# Reading an antibody interface on a flagellar FlbD protein

The target is a flagellar FlbD family protein from Actinomycetota, or possibly one domain of it: MIMLTRLSGQAFALNSDLIERAEATPDTVVTLVDGTKHVVSESVAEVAQRVKSFRASVLALATDFEADQGGVPSLRLLPSDPAGN

The starting binder is an antibody Fv with a heavy chain (HC) and a light chain (LC): VH: EVQLQQSGAELVKAGASVKLSCPASGLTLSKSEIHWVKQRPEQGLEWIGRILAGNGDTKFDPKFQGKATITADTSSNTAYLQLSSLTSEDTAVYYCARKAAGTLDYWGQGTTLTVSS VL: DIQMTQSSSSFSVSLGDRVTITCKATEDLLNAVAWYQQKPGSAPRLLISGASDLETGVPSRFSGSGSGKDYTLSITSLQTEDVATYYCQQYLTSSITFGGGTKLEIK

The site spans target strands (T5, R6, G9, Q10, A24, T28), loops (L7, S8, P26, D27, S41 to S43) and helical residues (A45, E46, Q49). Antibody numbering is sequential along each chain, and residues without HC or LC are the target's.

Initially, HC L52 and HC N55 meet G9, HC A100 touches P26, and HC A101 touches D27. LC Y91 sits against S43, and LC L92 against A45.

Every complex here is modelled, so every binding outcome is a prediction. Each variant is built from and compared with the parent, the best design so far.

## 1. HC position 32

Q: What does HC S32->R do in CDR-H1?

A: Predicted affinity is lower. The serine only grazes L7, and with arginine the model finds no reliable pose. A long, charged side chain may fit poorly beside that leucine.

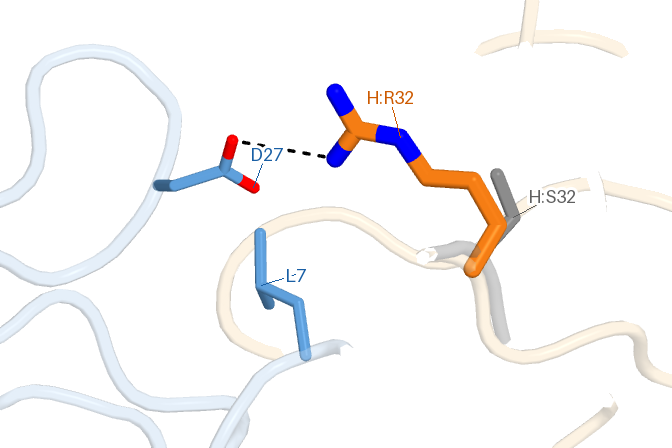
HC S32->R near L7 and D27, with the old side chain gray, the new one orange and target residues blue. Only one of the repeated predictions is pictured each time, with dashes for its possible hydrogen bonds; the text counts only contacts that most of the models share.

## 2. LC position 30

Q: How does LC L30->N fare in CDR-L1?

A: It is predicted to be harmless, and the parent stays. The leucine brushes A45 and Q49, so it may contribute little, although the variant's pose is too uncertain to interpret.

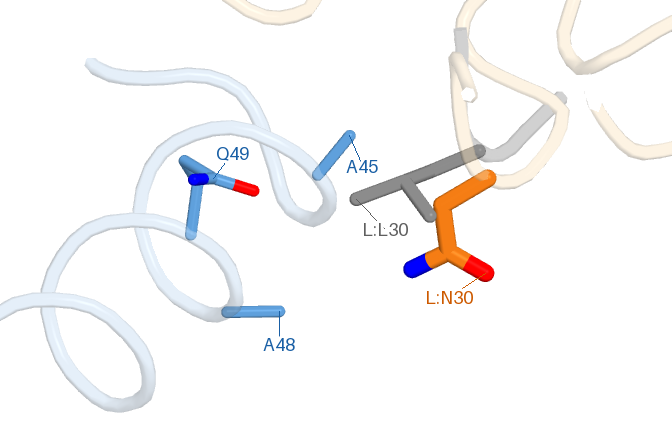
LC L30->N with A45, A48 and Q49.

## 3. LC positions 91 and 93

Q: What follows from LC Y91->F with LC T93->I in CDR-L3?

A: The variant is expected to be a weaker binder. The tyrosine rests on S43 and hydrogen-bonds to it through the binder's backbone, while the threonine skims E46. Both edits remove a hydroxyl, but with no dependable pose neither can be singled out.

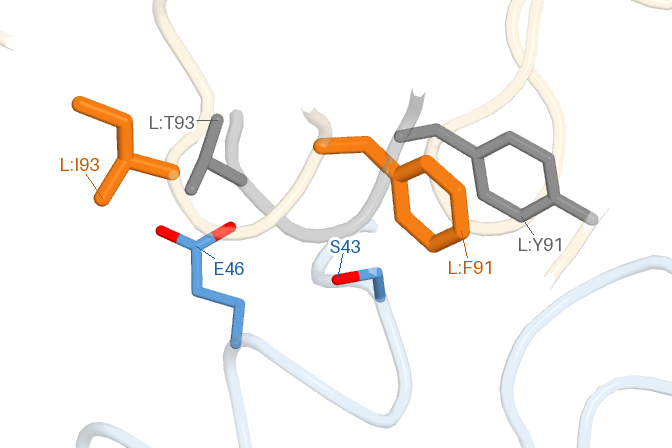
LC Y91->F and LC T93->I with S43 and E46.

## 4. HC positions 55 and 100

Q: What about HC N55->D in CDR-H2 with HC A100->G in CDR-H3?

A: The pair is predicted to be harmful. The asparagine hydrogen-bonds to the G9 backbone, and the alanine leans on P26. Aspartate lacks the side-chain donor and glycine lacks the methyl, so either could account for the loss and the unsettled pose.

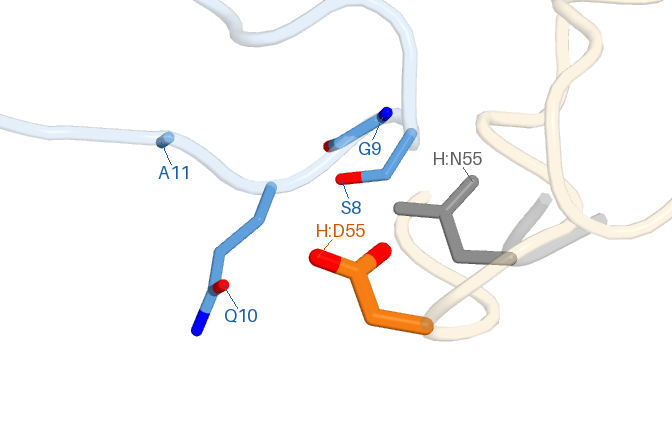
HC N55->D with S8, G9, Q10 and A11.

## 5. HC position 52

Q: What does HC L52->F change in CDR-H2?

A: Predicted affinity is far higher, and this variant becomes the parent. Leucine packs against G9 alone, whereas phenylalanine also covers T5, S8 and S41. These small residues probably leave room for a broad, flat ring. Elsewhere, the LC S94 backbone gains a hydrogen bond to E46.

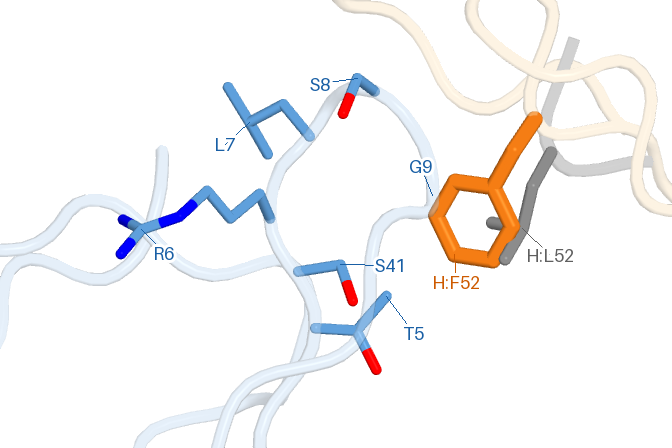
HC L52->F with T5, R6, L7, S8, G9 and S41.

## 6. LC position 91

Q: What is the effect of LC Y91->Q?

A: Predicted affinity is about the same, so the parent stays. Glutamine keeps the backbone hydrogen bond to S43 but loses the ring's packing, and the LC S94 bond to E46 disappears. Neither lost contact seems essential.

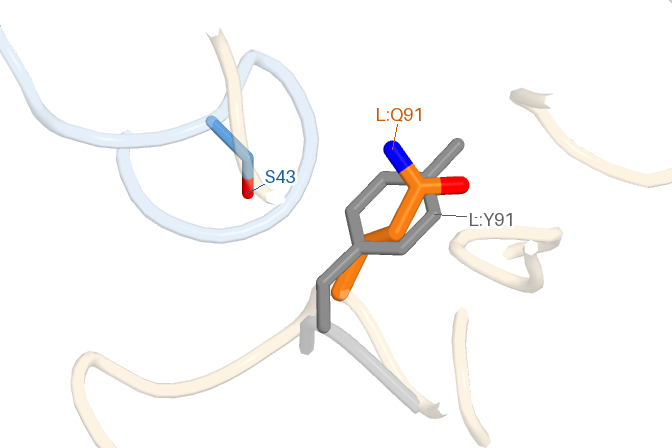
LC Y91->Q with S43.

## 7. HC position 31

Q: Does HC K31->L matter in CDR-H1?

A: The edit is predicted to be harmless and is not kept. Lysine grazes L7, and leucine grazes L7 and S8. The position appears too peripheral for its charge to matter much.

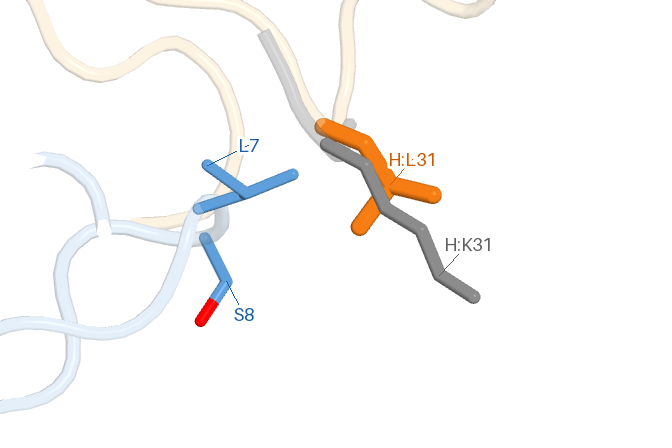
HC K31->L with L7 and S8.

## 8. HC position 32

Q: How does HC S32->Y fare?

A: The variant is far less likely to bind, by the model. Serine's light touch on L7 gives way to an unreliable pose. Since arginine and tyrosine both do poorly, size is a likelier problem than charge.

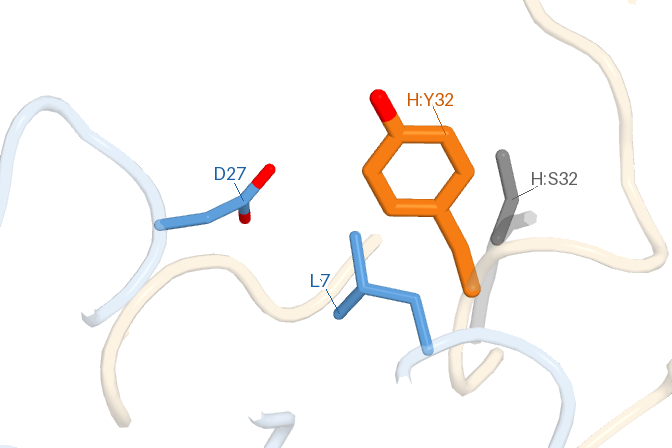
HC S32->Y with L7 and D27.

## 9. HC position 98

Q: What happens with HC R98->H in CDR-H3?

A: Predicted affinity falls. Neither side chain holds a steady target contact, yet HC A100 loses P26 and LC S94 loses its bond to E46. The arginine may support the loop's shape indirectly.

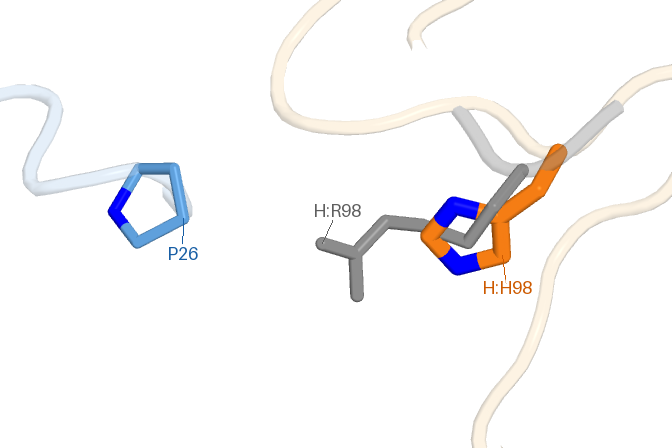
HC R98->H with P26.

## 10. HC position 54

Q: What does HC G54->Y do in CDR-H2?

A: The variant is expected to bind about as well as the parent, which stays. Tyrosine settles against S8, which glycine hardly reaches, and HC N55 gains a hydrogen bond to the S8 backbone. The contacts do not explain the lack of benefit.

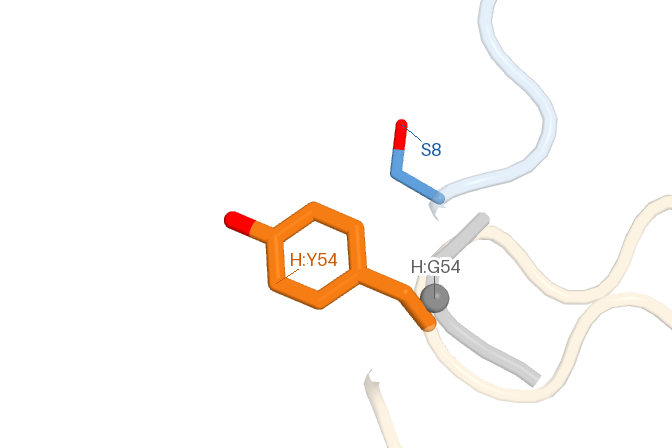
HC G54->Y with S8.

## 11. HC position 31 and LC position 94

Q: What if HC K31->L is paired with LC S94->Y in CDR-L3?

A: This is expected to be a much weaker binder. HC L31 again grazes L7 and S8, and it is harmless alone, which points to LC Y94. That residue loses serine's backbone bond and only skims E46. Variant 6 loses the same bond without cost, so the ring's bulk may be the trouble.

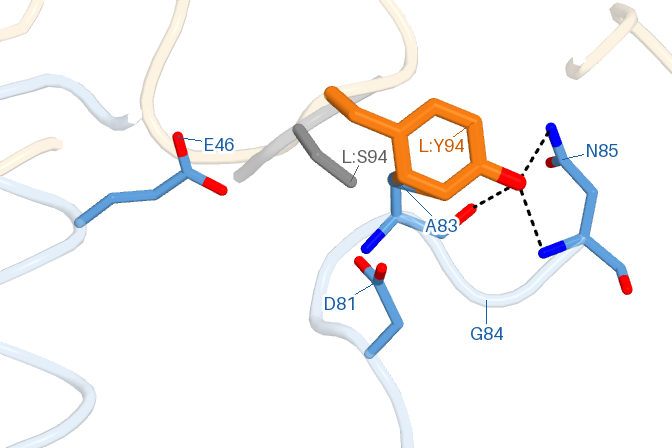
LC S94->Y with E46, D81, A83, G84 and N85.

## 12. HC position 33

Q: What comes of HC E33->L in CDR-H1?

A: It is predicted to be very harmful. Glutamate makes only slight contact with S41, yet leucine leaves no trustworthy pose. The carboxylate may help organize nearby binder loops, though the contacts do not show this.

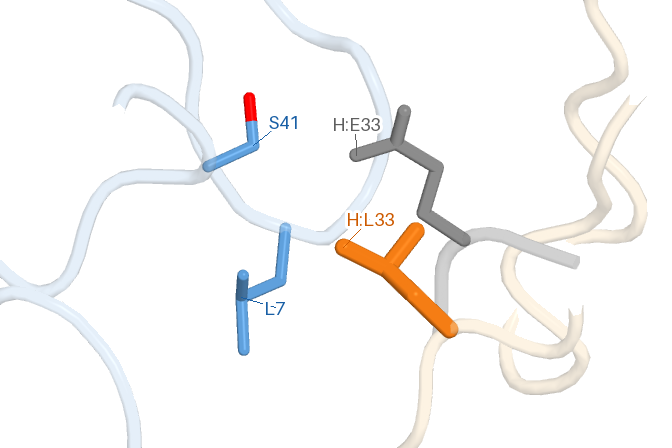
HC E33->L with L7 and S41.

## 13. HC position 98 and LC position 91

Q: How do HC R98->L and LC Y91->K fare together?

A: Predicted affinity is far lower, and the pose is uncertain. The variant removes an arginine with no steady target contact and puts a charge where tyrosine meets S43. Variant 9 makes the arginine's loss a suspect, but either edit could be responsible.

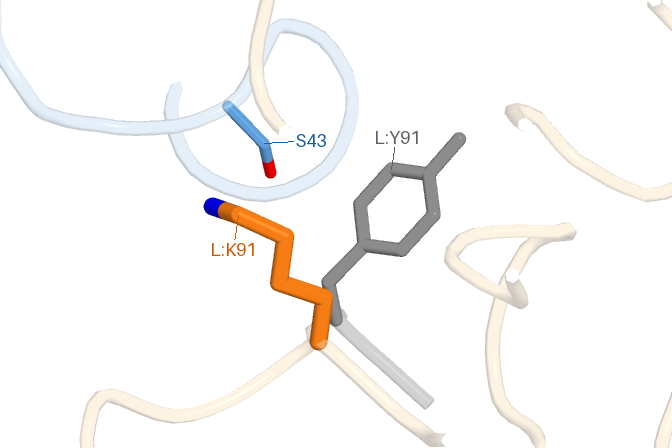
LC Y91->K with S43, the variant overlaid on the parent's pose.

## 14. HC position 101

Q: What does HC A101->Q do in CDR-H3?

A: The variant is less likely to bind, by the model. Alanine rests on D27. Glutamine also reaches A24 and P26 and hydrogen-bonds to T28 and the P26 backbone, but HC A100 loses its packing on P26. The longer side chain may shift the loop at a cost that its new bonds cannot repay.

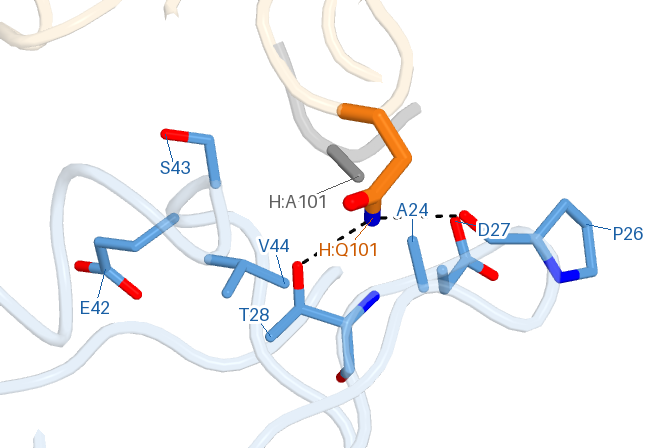
HC A101->Q with A24, P26, D27, T28, E42, S43 and V44.

## 15. HC position 102

Q: How does HC G102->S fare in CDR-H3?

A: Predicted affinity drops sharply. Glycine lies just within reach of S43, and serine yields no dependable pose. The loop may need glycine's backbone freedom, or lack room for a side chain.

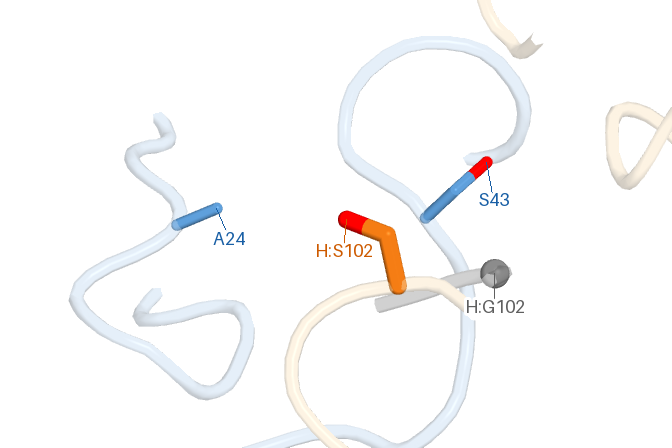
HC G102->S with A24 and S43.

## 16. HC position 53 and LC position 92

Q: What follows from HC A53->P in CDR-H2 with LC L92->M in CDR-L3?

A: The variant is expected to be a stronger binder, and both edits enter the parent. Methionine extends leucine's packing on A45 to Q49, along the helix. Proline, like alanine, has no steady target contact but may stiffen its loop. Their contributions cannot be separated.

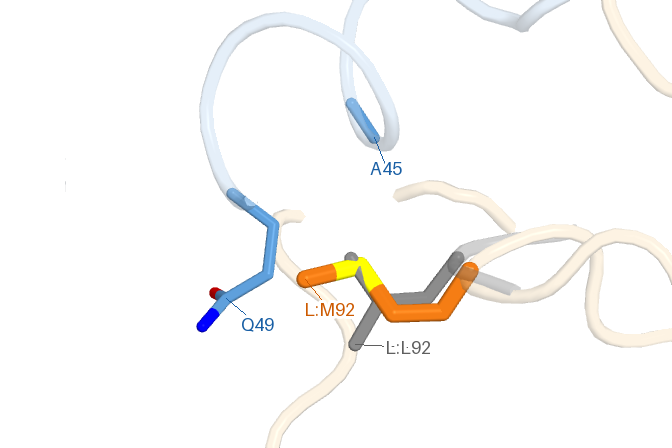
LC L92->M with A45 and Q49.

## 17. HC position 33

Q: What does HC E33->L do in this parent?

A: Again the variant is far less likely to bind, by the model. The faint S41 contact gives way to an unreliable pose. The repeat suggests that glutamate has a role beyond touching the target.

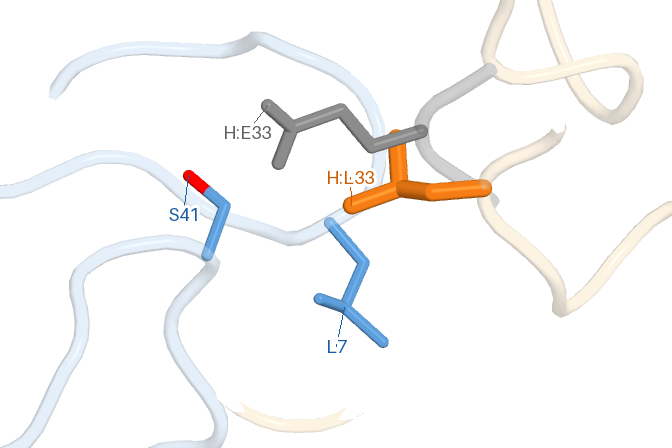
HC E33->L with L7 and S41.

## 18. HC position 105

Q: What is the effect of HC D105->L in CDR-H3?

A: It is predicted to be helpful and is kept. Aspartate has no steady target contact, whereas leucine packs against the nonpolar ring of P26. HC R98 gains a salt bridge to D27, and HC A101 reaches A24. Removing the binder's own negative charge may free the arginine to face the target's.

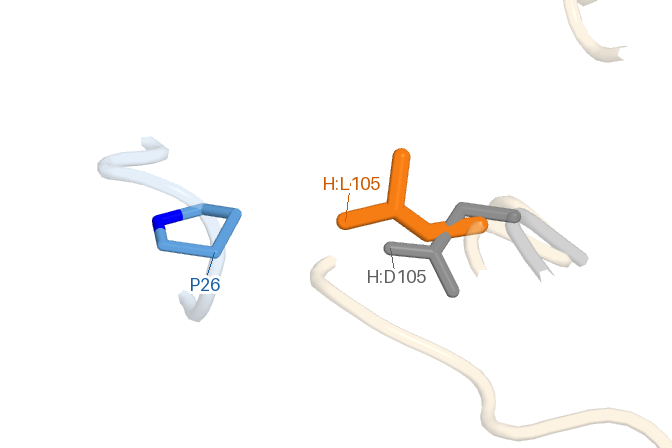
HC D105->L with P26.

## What the predictions favor

The best design carries HC L52->F, HC A53->P, HC D105->L and LC L92->M: VH: EVQLQQSGAELVKAGASVKLSCPASGLTLSKSEIHWVKQRPEQGLEWIGRIFPGNGDTKFDPKFQGKATITADTSSNTAYLQLSSLTSEDTAVYYCARKAAGTLLYWGQGTTLTVSS VL: DIQMTQSSSSFSVSLGDRVTITCKATEDLLNAVAWYQQKPGSAPRLLISGASDLETGVPSRFSGSGSGKDYTLSITSLQTEDVATYYCQQYMTSSITFGGGTKLEIK

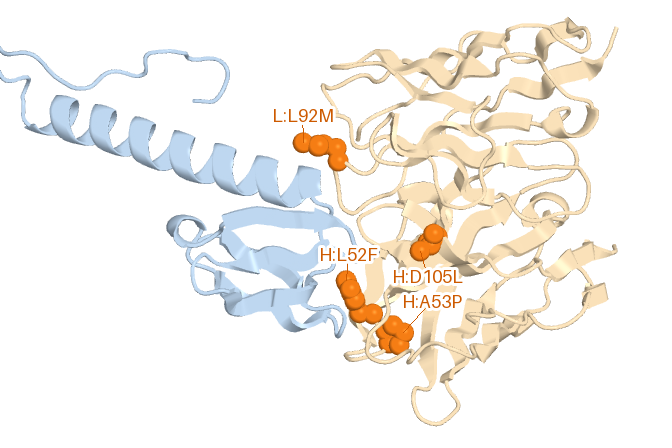
The final complex, with the target pale blue, the binder pale orange and changed side chains as orange spheres.

Its predicted affinity is far higher than the start's, and its modelled interface is confident.

In CDR-H2, the predictions favor an aromatic ring at HC 52, covering T5, L7, S8, G9 and S41. Beside it, HC N55 hydrogen-bonds to the backbone of S8 and G9.

In CDR-H3, they favor a hydrophobic side chain at HC 105 against P26 and arginine at HC 98 opposite D27. Small alanines at HC 100 and HC 101 fit against A24, P26 and D27.

In CDR-L3, LC 91 offers its backbone to S43, with either tyrosine or glutamine as the side chain. Flexible, nonpolar LC M92 lies on A45 and Q49, though it is tested only alongside HC P53.

The predictions argue against bulk at HC 32, HC 101 and probably LC 94, and against replacing HC G102 with serine or HC E33 with leucine. Extra contacts alone are no guarantee, and residues that hardly touch this target can still be important to keep.